Student: The target is the replication control protein PrgN. Where does the nanobody sit on it?

Tutor: Along its N-terminal stretch and against the neighbouring helices. All the structures and binding effects here come from computation, not from measurement.

Student: Here is the target sequence: MRIKNYVYSHAINAFIIGYLGMSVEVFCELYNFKQGTLSSWVTREREVADLPVSFLYALSLAAGEPMDQVYNRLCVYEEEYKNYRKLASKKKKKYLDTE

And the starting nanobody: EVQLVESGGGVVQPGGSLRLSCAASGFTFEFYAMYWYRQAAGIERELIAAIDFKGNADYVDSVKGRFTISRDNSENTMYLQMNSLRAEDTGLYYCARPFGIVDHVDDPDLIRSWGQGTLVTVSS

In silico complex, binder last:
């Protein structure tokens, strides 16, 4: 089995890499985005609601899906990352309390 | 409320077949990869098969070629077809929903939701 223990740190990475199966570099070249701009969104944790409409449209073209479905999928991924962060924070606190 | 309900387990002779189902509700099933885990007595749960939201399947070596994972997004259901069953396949079989932002994970800590399990017994 090709098991990869990987957690996407932002909804846009989960969408492009996980769902589309595309590197961010290739996506940016195909749809005329600067890779540094997307990297900044990830590192600064830009909310899905604040992403440019032009970016959502590019995802829609790449996925072959309507923009509302793209937005809904991104929102689910964003909430899932927030829930994952809460779980990770609780585990760190638990381990610290046992020392 | 998220629910995962496994069915299709039973007693079967070696070389036999079973088809497991996992009925899902309470979340947008098509947005998630889904997993089958199994647990033999005295052993931790192990990942045996995964299917992504596009229907791409992956398996551990011990079941590859014998088991087939599939999904029907219109029925919110995942399946495991188990052929050429062996005694070592005996155990509780769980369907599992990971966090939606994970990719091919064998760490049970990254599973958000578990079913109750369905028992498969392979015995002569």
């Amino acid at each position: 089995m090709r098991i990869k223990n990987y957690v996407y740190s932002h909804a846009i990475n989960a969408f492009i890499i996980g769902y589309l199966g595309m590197s961010v570099e290739v996506f940016c070249e195909l749809y005329n985005f600067k890779q540094g701009t997307l990297s900044s969104w990830v590192t600064r944790e830009r909310e899905v609601a604040d992403l440019p409409v032009s970016f959502l449209y590019a995802l829609s073209l790449a996925a072959g899906e309507p923009m509302d479905q793209v937005y809904n999928r991104l929102c689910v991924y964003e909430e899932e990352y927030k829930n994952y962060r809460k779980l990770a924070s609780k585990k760190k606190k638990k381990y610290l309390d046992t020392e | 409320e998220v629910q995962l309900v496994e069915s299709g387990g039973g007693v079967v002779q070696p070389g036999g077949s079973l088809r497991l189902s996992c009925a899902a509700s309470g979340f947008t099933f098509e947005f998630y990869a889904m997993y089958w885990y199994r647990q033999a007595a005295g052993i931790e749960r192990e990942l045996i098969a995964a299917i992504d939201f596009k229907g791409n399947a992956d398996y551990v070596d011990s079941v590859k070629g014998r088991f087939t994972i599939s999904r029907d997004n219109s029925e919110n259901t995942m399946y495991l077809q188990m052929n050429s069953l062996r005694a070592e396949d005996t155990g509780l079989y769980y369907c599992a929903r990971p966090f939606g932002i994970v990719d091919h994970v064998d760490d049970p800590d990254l599973i958000r939701s578990w079913g109750q399990g369905t028992l498969v017994t392979v015995s002569s």

Tutor: We number each chain sequentially, without an antibody scheme. Mutations are always in the binder, and each trial is compared with the template, the best design so far.

Student: What happens with I101L and V102K in CDR3?

Tutor: I101 nestles among the target's V7, Y77, E80, Y81 and Y84 and shares a backbone hydrogen bond with its Y8. V102 rests against target V7. Predicted affinity falls sharply, and no reliable pose emerges. Leucine's different branching or lysine's charge may disrupt the fit, but the pair can't be separated.

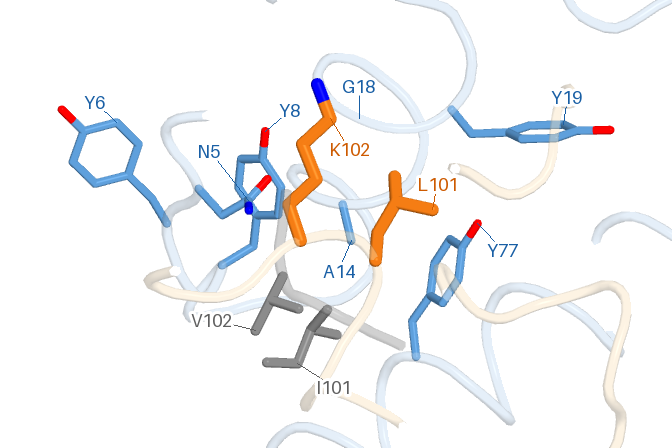
I101L and V102K near target Y6, Y8, A14 and Y77, with old side chains gray, new ones orange and target residues blue. Only one of the repeated predictions is pictured each time, with dashes for its possible hydrogen bonds; the text counts only contacts that most of the models share.

Student: And Y59M, in CDR2?

Tutor: Y59 makes a backbone hydrogen bond with target M1. The variant ranks about the same, so the template stays. Methionine keeps that bond, which probably needs no particular side chain, and binder E30 gains one to target Q69.

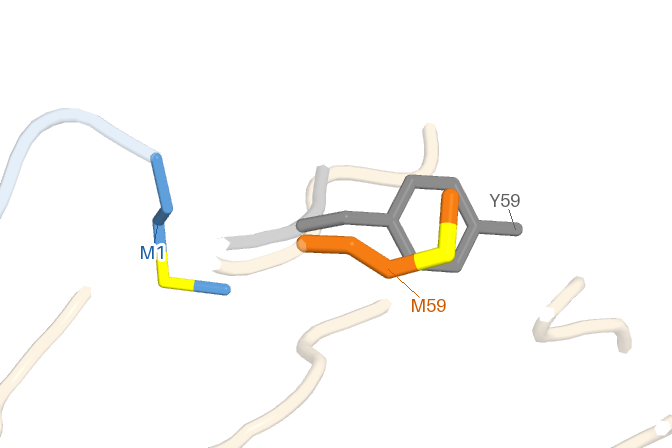
Y59M beside target M1.

Student: What about E30D, D58Q and F99Y, one in each CDR?

Tutor: E30 grazes target Q69 and R73, D58 leans on target M1, and F99 lies against target N83, Y84 and L87. Predicted affinity hardly moves, and none is kept. Tyrosine retains the same partners, suggesting that either ring suits this helical surface. D30 and Q58 make only faint contact.

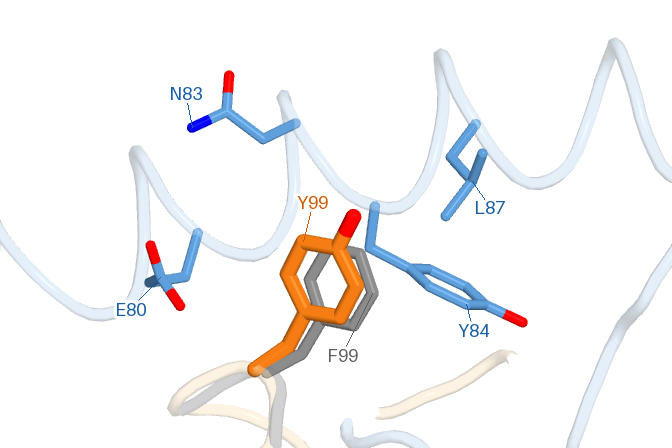
F99Y with target E80, N83, Y84 and L87.

Student: What does H104L do?

Tutor: H104, in CDR3, contacts target I3 and K4 and pairs with the backbone of K4. The mutation is expected to help, and it enters the template. Leucine lies against target M1, R2 and I3, with backbone bonds to both K4 and N5. Nearby, binder D103 gains a salt bridge to target K4, and binder V105 meets target N5. A nonpolar side chain plausibly suits the methionine and isoleucine there, letting the backbones pair more closely.

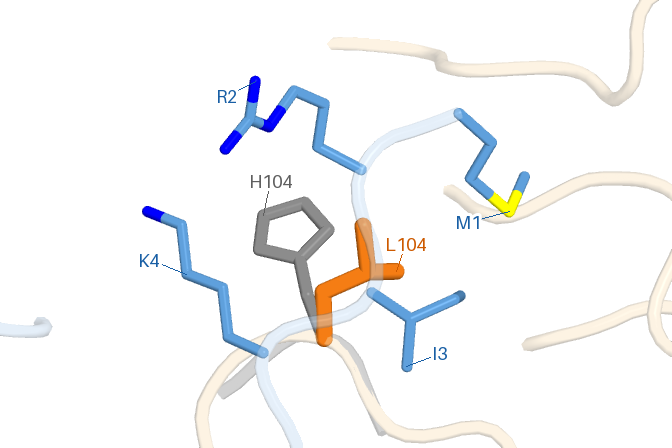
H104L alongside target M1, R2, I3 and K4.

Student: How do T28I and I101V fare?

Tutor: T28, in CDR1, has no lasting contact, while I101 occupies the pocket by target Y77, E80 and Y81. Predicted affinity rises, and both are carried forward. I28 brushes target N72 and V76. V101 keeps those pocket contacts and its backbone bond but gives up target V7 and Y84, and binder D103 adds a backbone bond to target N5. The smaller side chain may let the loop settle, though either mutation could be responsible.

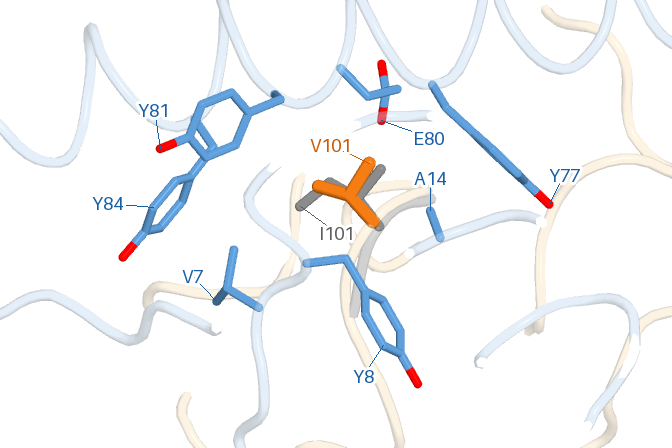
I101V among target V7, Y8, Y77, E80 and Y81.

Student: What about Y32R, F99T and V105M?

Tutor: Y32, in CDR1, touches target V76 and hydrogen-bonds to target E80. F99 covers the target helix around Y84, and V105 contacts target N5. This ranks far worse, with no trustworthy placement of the binder. Taking two aromatic rings off the helix is a likely cause, although V105M may contribute.

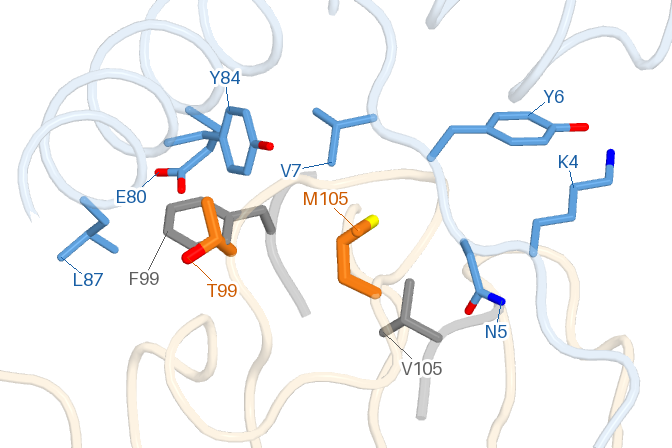
F99T and V105M with target N5, V7, Y84 and L87.

Student: And V101M, D106V and L110I, all in CDR3?

Tutor: V101 sits in its pocket, D106 touches target I3 and hydrogen-bonds to target N5, and L110 spans target V7 and Y84. Predicted affinity falls steeply, and the binder shifts. M101 now meets target Y8, A14 and Y77, V106 loses the hydrogen bonds, and I110 moves toward target L87 and K91. The salt bridge to target K4 also goes. Methionine may be too long, and valine's side chain cannot bond as aspartate's does.

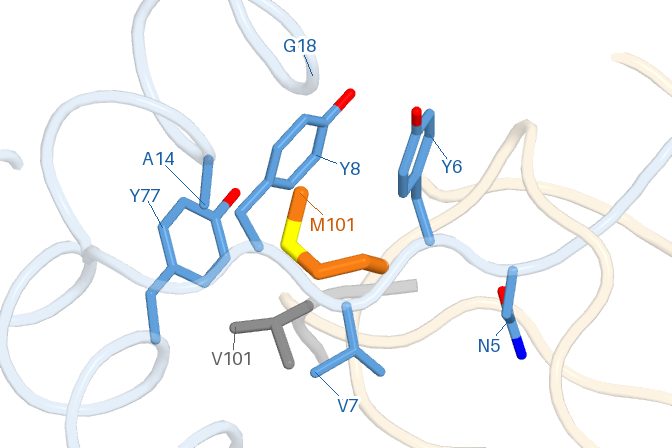
V101M near target Y8, A14, G18 and Y77.

Student: What comes of A50W with L104S?

Tutor: A50, in CDR2, just reaches target M1, while L104 covers the target's first three residues. The pair is expected to hurt. Tryptophan contacts target M1 and I3, and serine keeps the backbone pairing and bonds to the backbone of target R2. However, binder L47, V105 and L110 each lose a contact. Losing leucine's nonpolar surface, or crowding by tryptophan, could outweigh the gains.

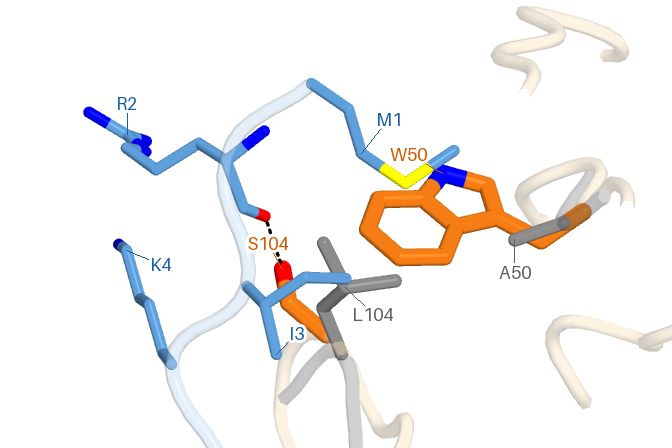
L104S and A50W around target M1, R2, I3 and K4.

Student: And D58I alone?

Tutor: D58 lies against target M1. The variant ranks far worse. Isoleucine still touches that methionine, but binder V102 loses target V7, and binder D103 loses its backbone bond to target N5. The local contacts don't explain so large a drop. Since glutamine is tolerated in the earlier combination, this position may prefer a polar side chain.

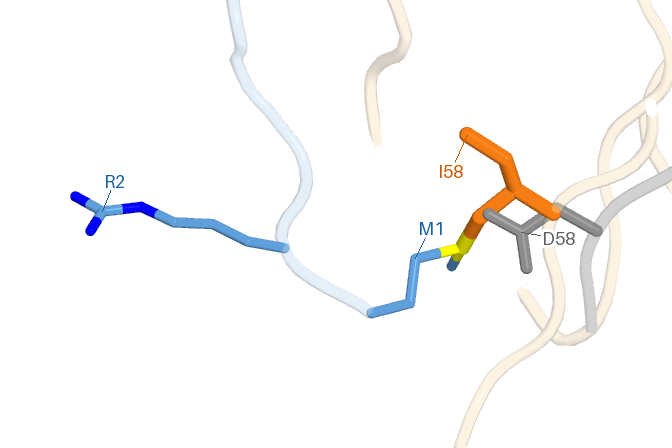
D58I next to target M1 and R2.

Student: How about E30D with V105Q?

Tutor: E30 skims target Q69 and R73, and V105 rests on target N5. Predicted affinity falls. D30 only brushes target R73, Q105 sits loosely by target N5 and Y84, and binder Y32, V102 and D103 each shed a contact. Compact valine may support the loop better than flexible glutamine, but this trial doesn't isolate it.

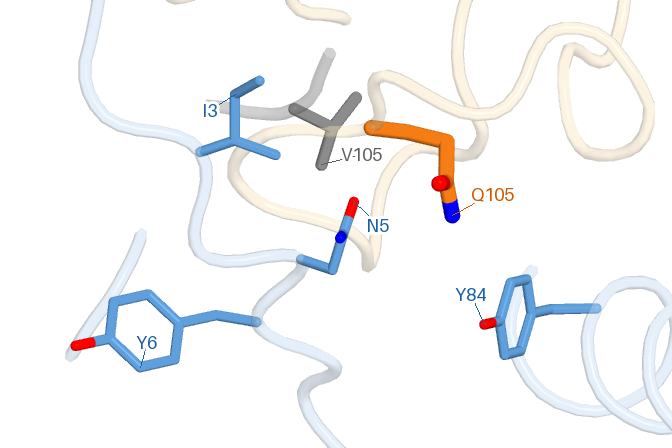
V105Q with target I3, N5, Y6 and Y84.

Student: And E30D with V101I?

Tutor: E30 lies at the rim near target R73, and V101 contacts target Y77, E80 and Y81. This ranks worse. Isoleucine keeps those partners and regains target V7, while D30 loses a faint contact with target Q69. These small differences offer no clear explanation.

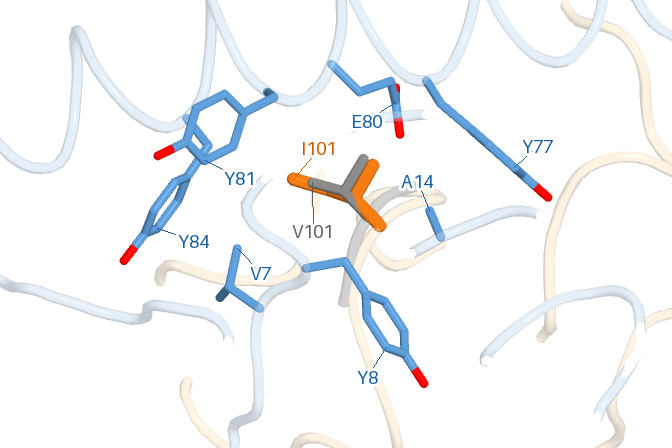
V101I amid target V7, Y8, Y77, E80 and Y81.

Student: What do V101R and D106L do?

Tutor: V101 occupies the tyrosine-lined pocket, and D106 hydrogen-bonds to target N5. They are expected to hurt badly, and the binder finds no dependable pose. Arginine is probably too long and too charged for the pocket, and leucine has no side-chain group to bond with the asparagine. Either could account for the loss.

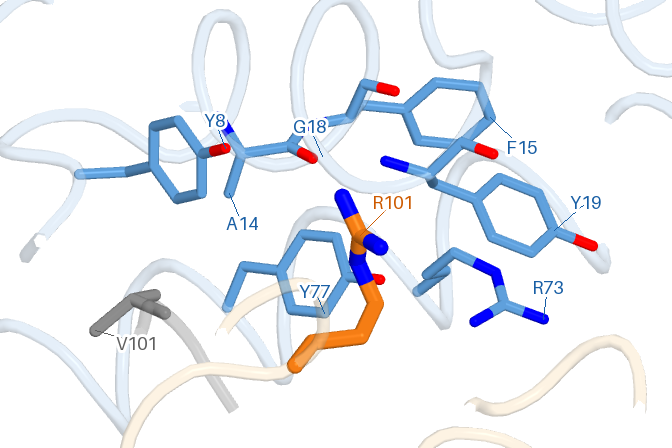
V101R laid onto the earlier design's pose, near target Y8, A14, F15, Y19 and Y77.

Student: What about F31Y, F53Q and V101I together?

Tutor: F31, in CDR1, lies across target N72, R73 and V76. F53, in CDR2, touches target Y19, and V101 is in its pocket. This ranks better, and all three join the template. Y31 keeps the same partners. Q53 stays against target Y19 and adds a hydrogen bond to target Y77, I101 reaches target A14, and binder K54 settles against target Y19.

The glutamine's new bond is a plausible reason, though no mutation is isolated. V101I now appears in both a losing and a winning combination, so its effect may depend on its companions.

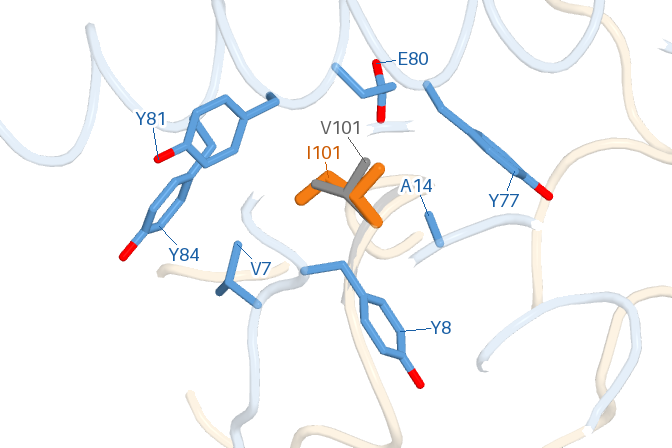
V101I with target Y8, A14, Y77, E80 and Y81.

Student: How do E30D, A57T and G100A turn out?

Tutor: E30 grazes target R73, A57 in CDR2 has no stable contact, and G100 in CDR3 bonds through its backbone to target E80. Predicted affinity is essentially unchanged, so none is adopted. D30 and T57 add nothing, while A100 keeps the bond and touches target Y77 and E80. Losses may offset that gain: binder Y32 leaves target V76, and binder D106 drops a hydrogen bond to target N5.

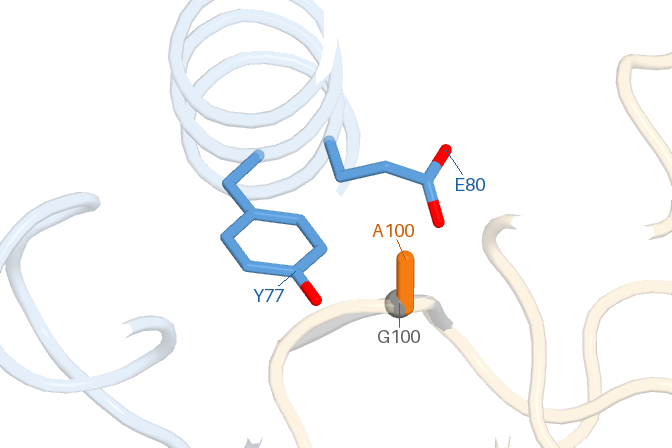
G100A beside target Y77 and E80.

Student: And E30D with Y31T?

Tutor: E30 lightly contacts target R73, and Y31 covers target N72, R73 and V76. Predicted affinity falls. D30 gains a backbone bond to target R73, but threonine no longer reaches target N72. A broad ring probably covers this helix better than a short side chain.

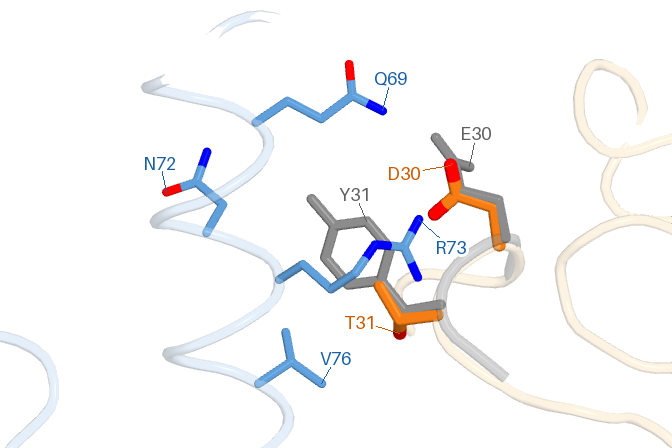
Y31T and E30D near target Q69, N72, R73 and V76.

Student: What does E30D do by itself?

Tutor: E30 has only that glancing contact with target R73. The variant ranks about level, and the template stands. Aspartate keeps both the charge and the faint contact. This suggests that its partner mutations drive the earlier losses, though some of those trials use a different template.

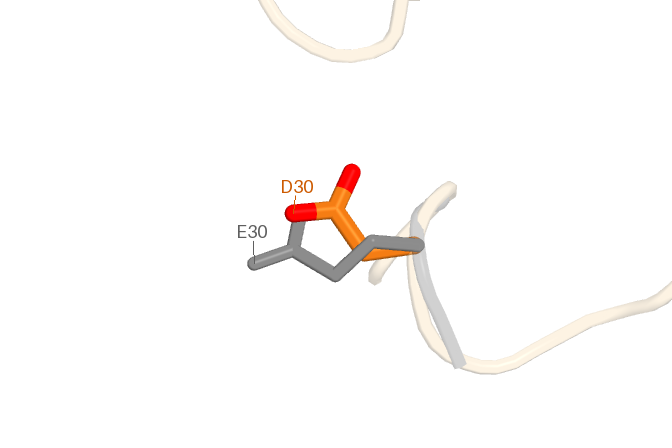
E30D, with no target residue close enough to be drawn.

Student: And E30D with A33N?

Tutor: E30 skims target R73, and A33, also in CDR1, makes no consistent contact. The pair is expected neither to help nor to hurt, and isn't kept. D30 stays peripheral and N33 finds no target partner, which is presumably why little changes.

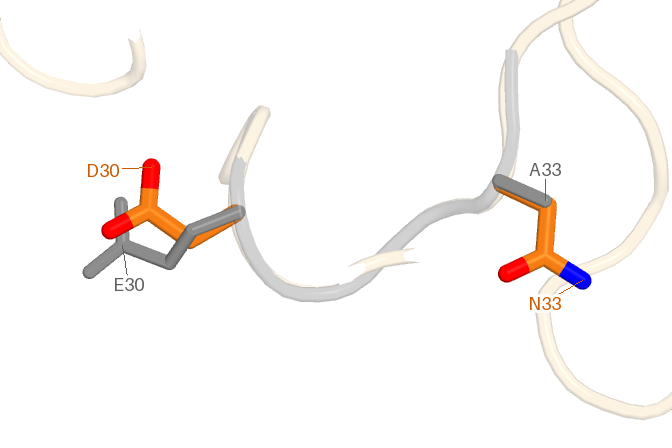
E30D and A33N, with no target residue near enough to show.

Student: What happens with D103G?

Tutor: D103, in CDR3, contacts target K4 and Y8, forms a salt bridge with that lysine, and pairs with the backbone of target Y6. Predicted affinity stays about the same, and the template keeps aspartate. Glycine only brushes target Y6 and Y8, and binder Y59 and L104 each lose a backbone bond. Gains elsewhere may compensate: binder D109 forms a salt bridge with target K93, and the backbone of binder Y31 bonds to target Y77.

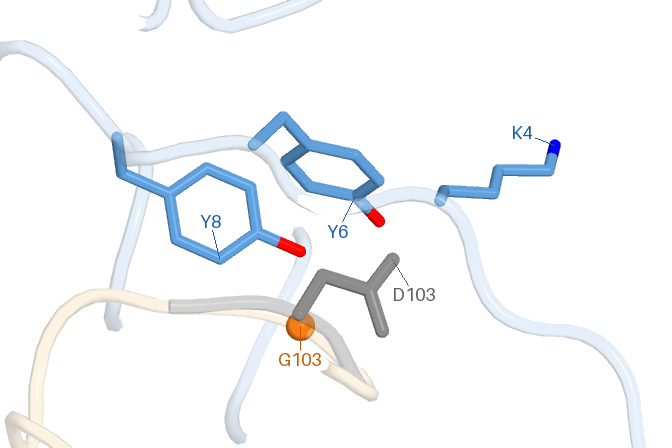
D103G with target K4, Y6 and Y8.

Student: Which design is best overall?

Tutor: The one carrying T28I, F31Y, F53Q and H104L, with position 101 back at isoleucine. It ranks far better than the start, and its interface is predicted with confidence.

Its sequence is: EVQLVESGGGVVQPGGSLRLSCAASGFIFEYYAMYWYRQAAGIERELIAAIDQKGNADYVDSVKGRFTISRDNSENTMYLQMNSLRAEDTGLYYCARPFGIVDLVDDPDLIRSWGQGTLVTVSS

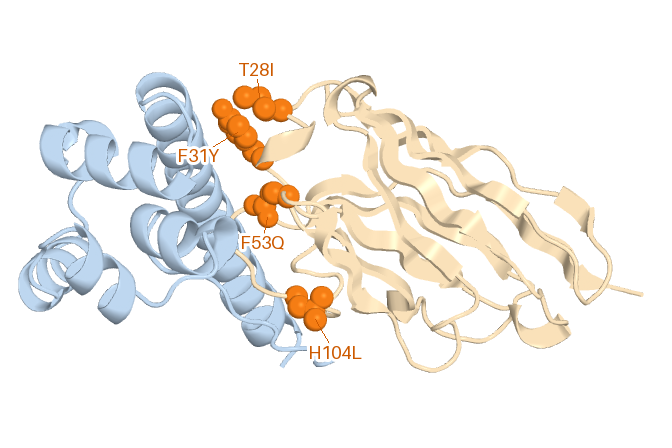
The whole final complex, with the target pale blue, the binder pale orange and side chains that differ from the start as orange spheres.

Student: So what does this target want from a binder?

Tutor: The predictions favor a CDR3 that pairs its backbone with the target's K4 to Y8 stretch and anchors itself with nonpolar side chains. Leucine at 104, against target M1 and I3, is the one gain traced to a single mutation. Position 101 suits isoleucine or valine among target Y77, E80 and Y81. Around them, the best design keeps V105 and D106 at target N5, L110 at target V7 and Y84, and salt bridges from D109 and R112 to target K91 and E80.

Along the helices, the predictions favor aromatic rings at binder positions 31, 32 and 99, and the best combination has glutamine at 53 bonding to target Y77. Positions 30, 59 and 103 each tolerate the replacement tried.

They argue most directly against isoleucine at 58. On the weaker evidence of combined mutations, they also disfavor leucine, methionine or arginine at 101, nonpolar replacements for D106, serine at 104 with tryptophan at 50, glutamine at 105, and removing the rings at 31, 32 and 99.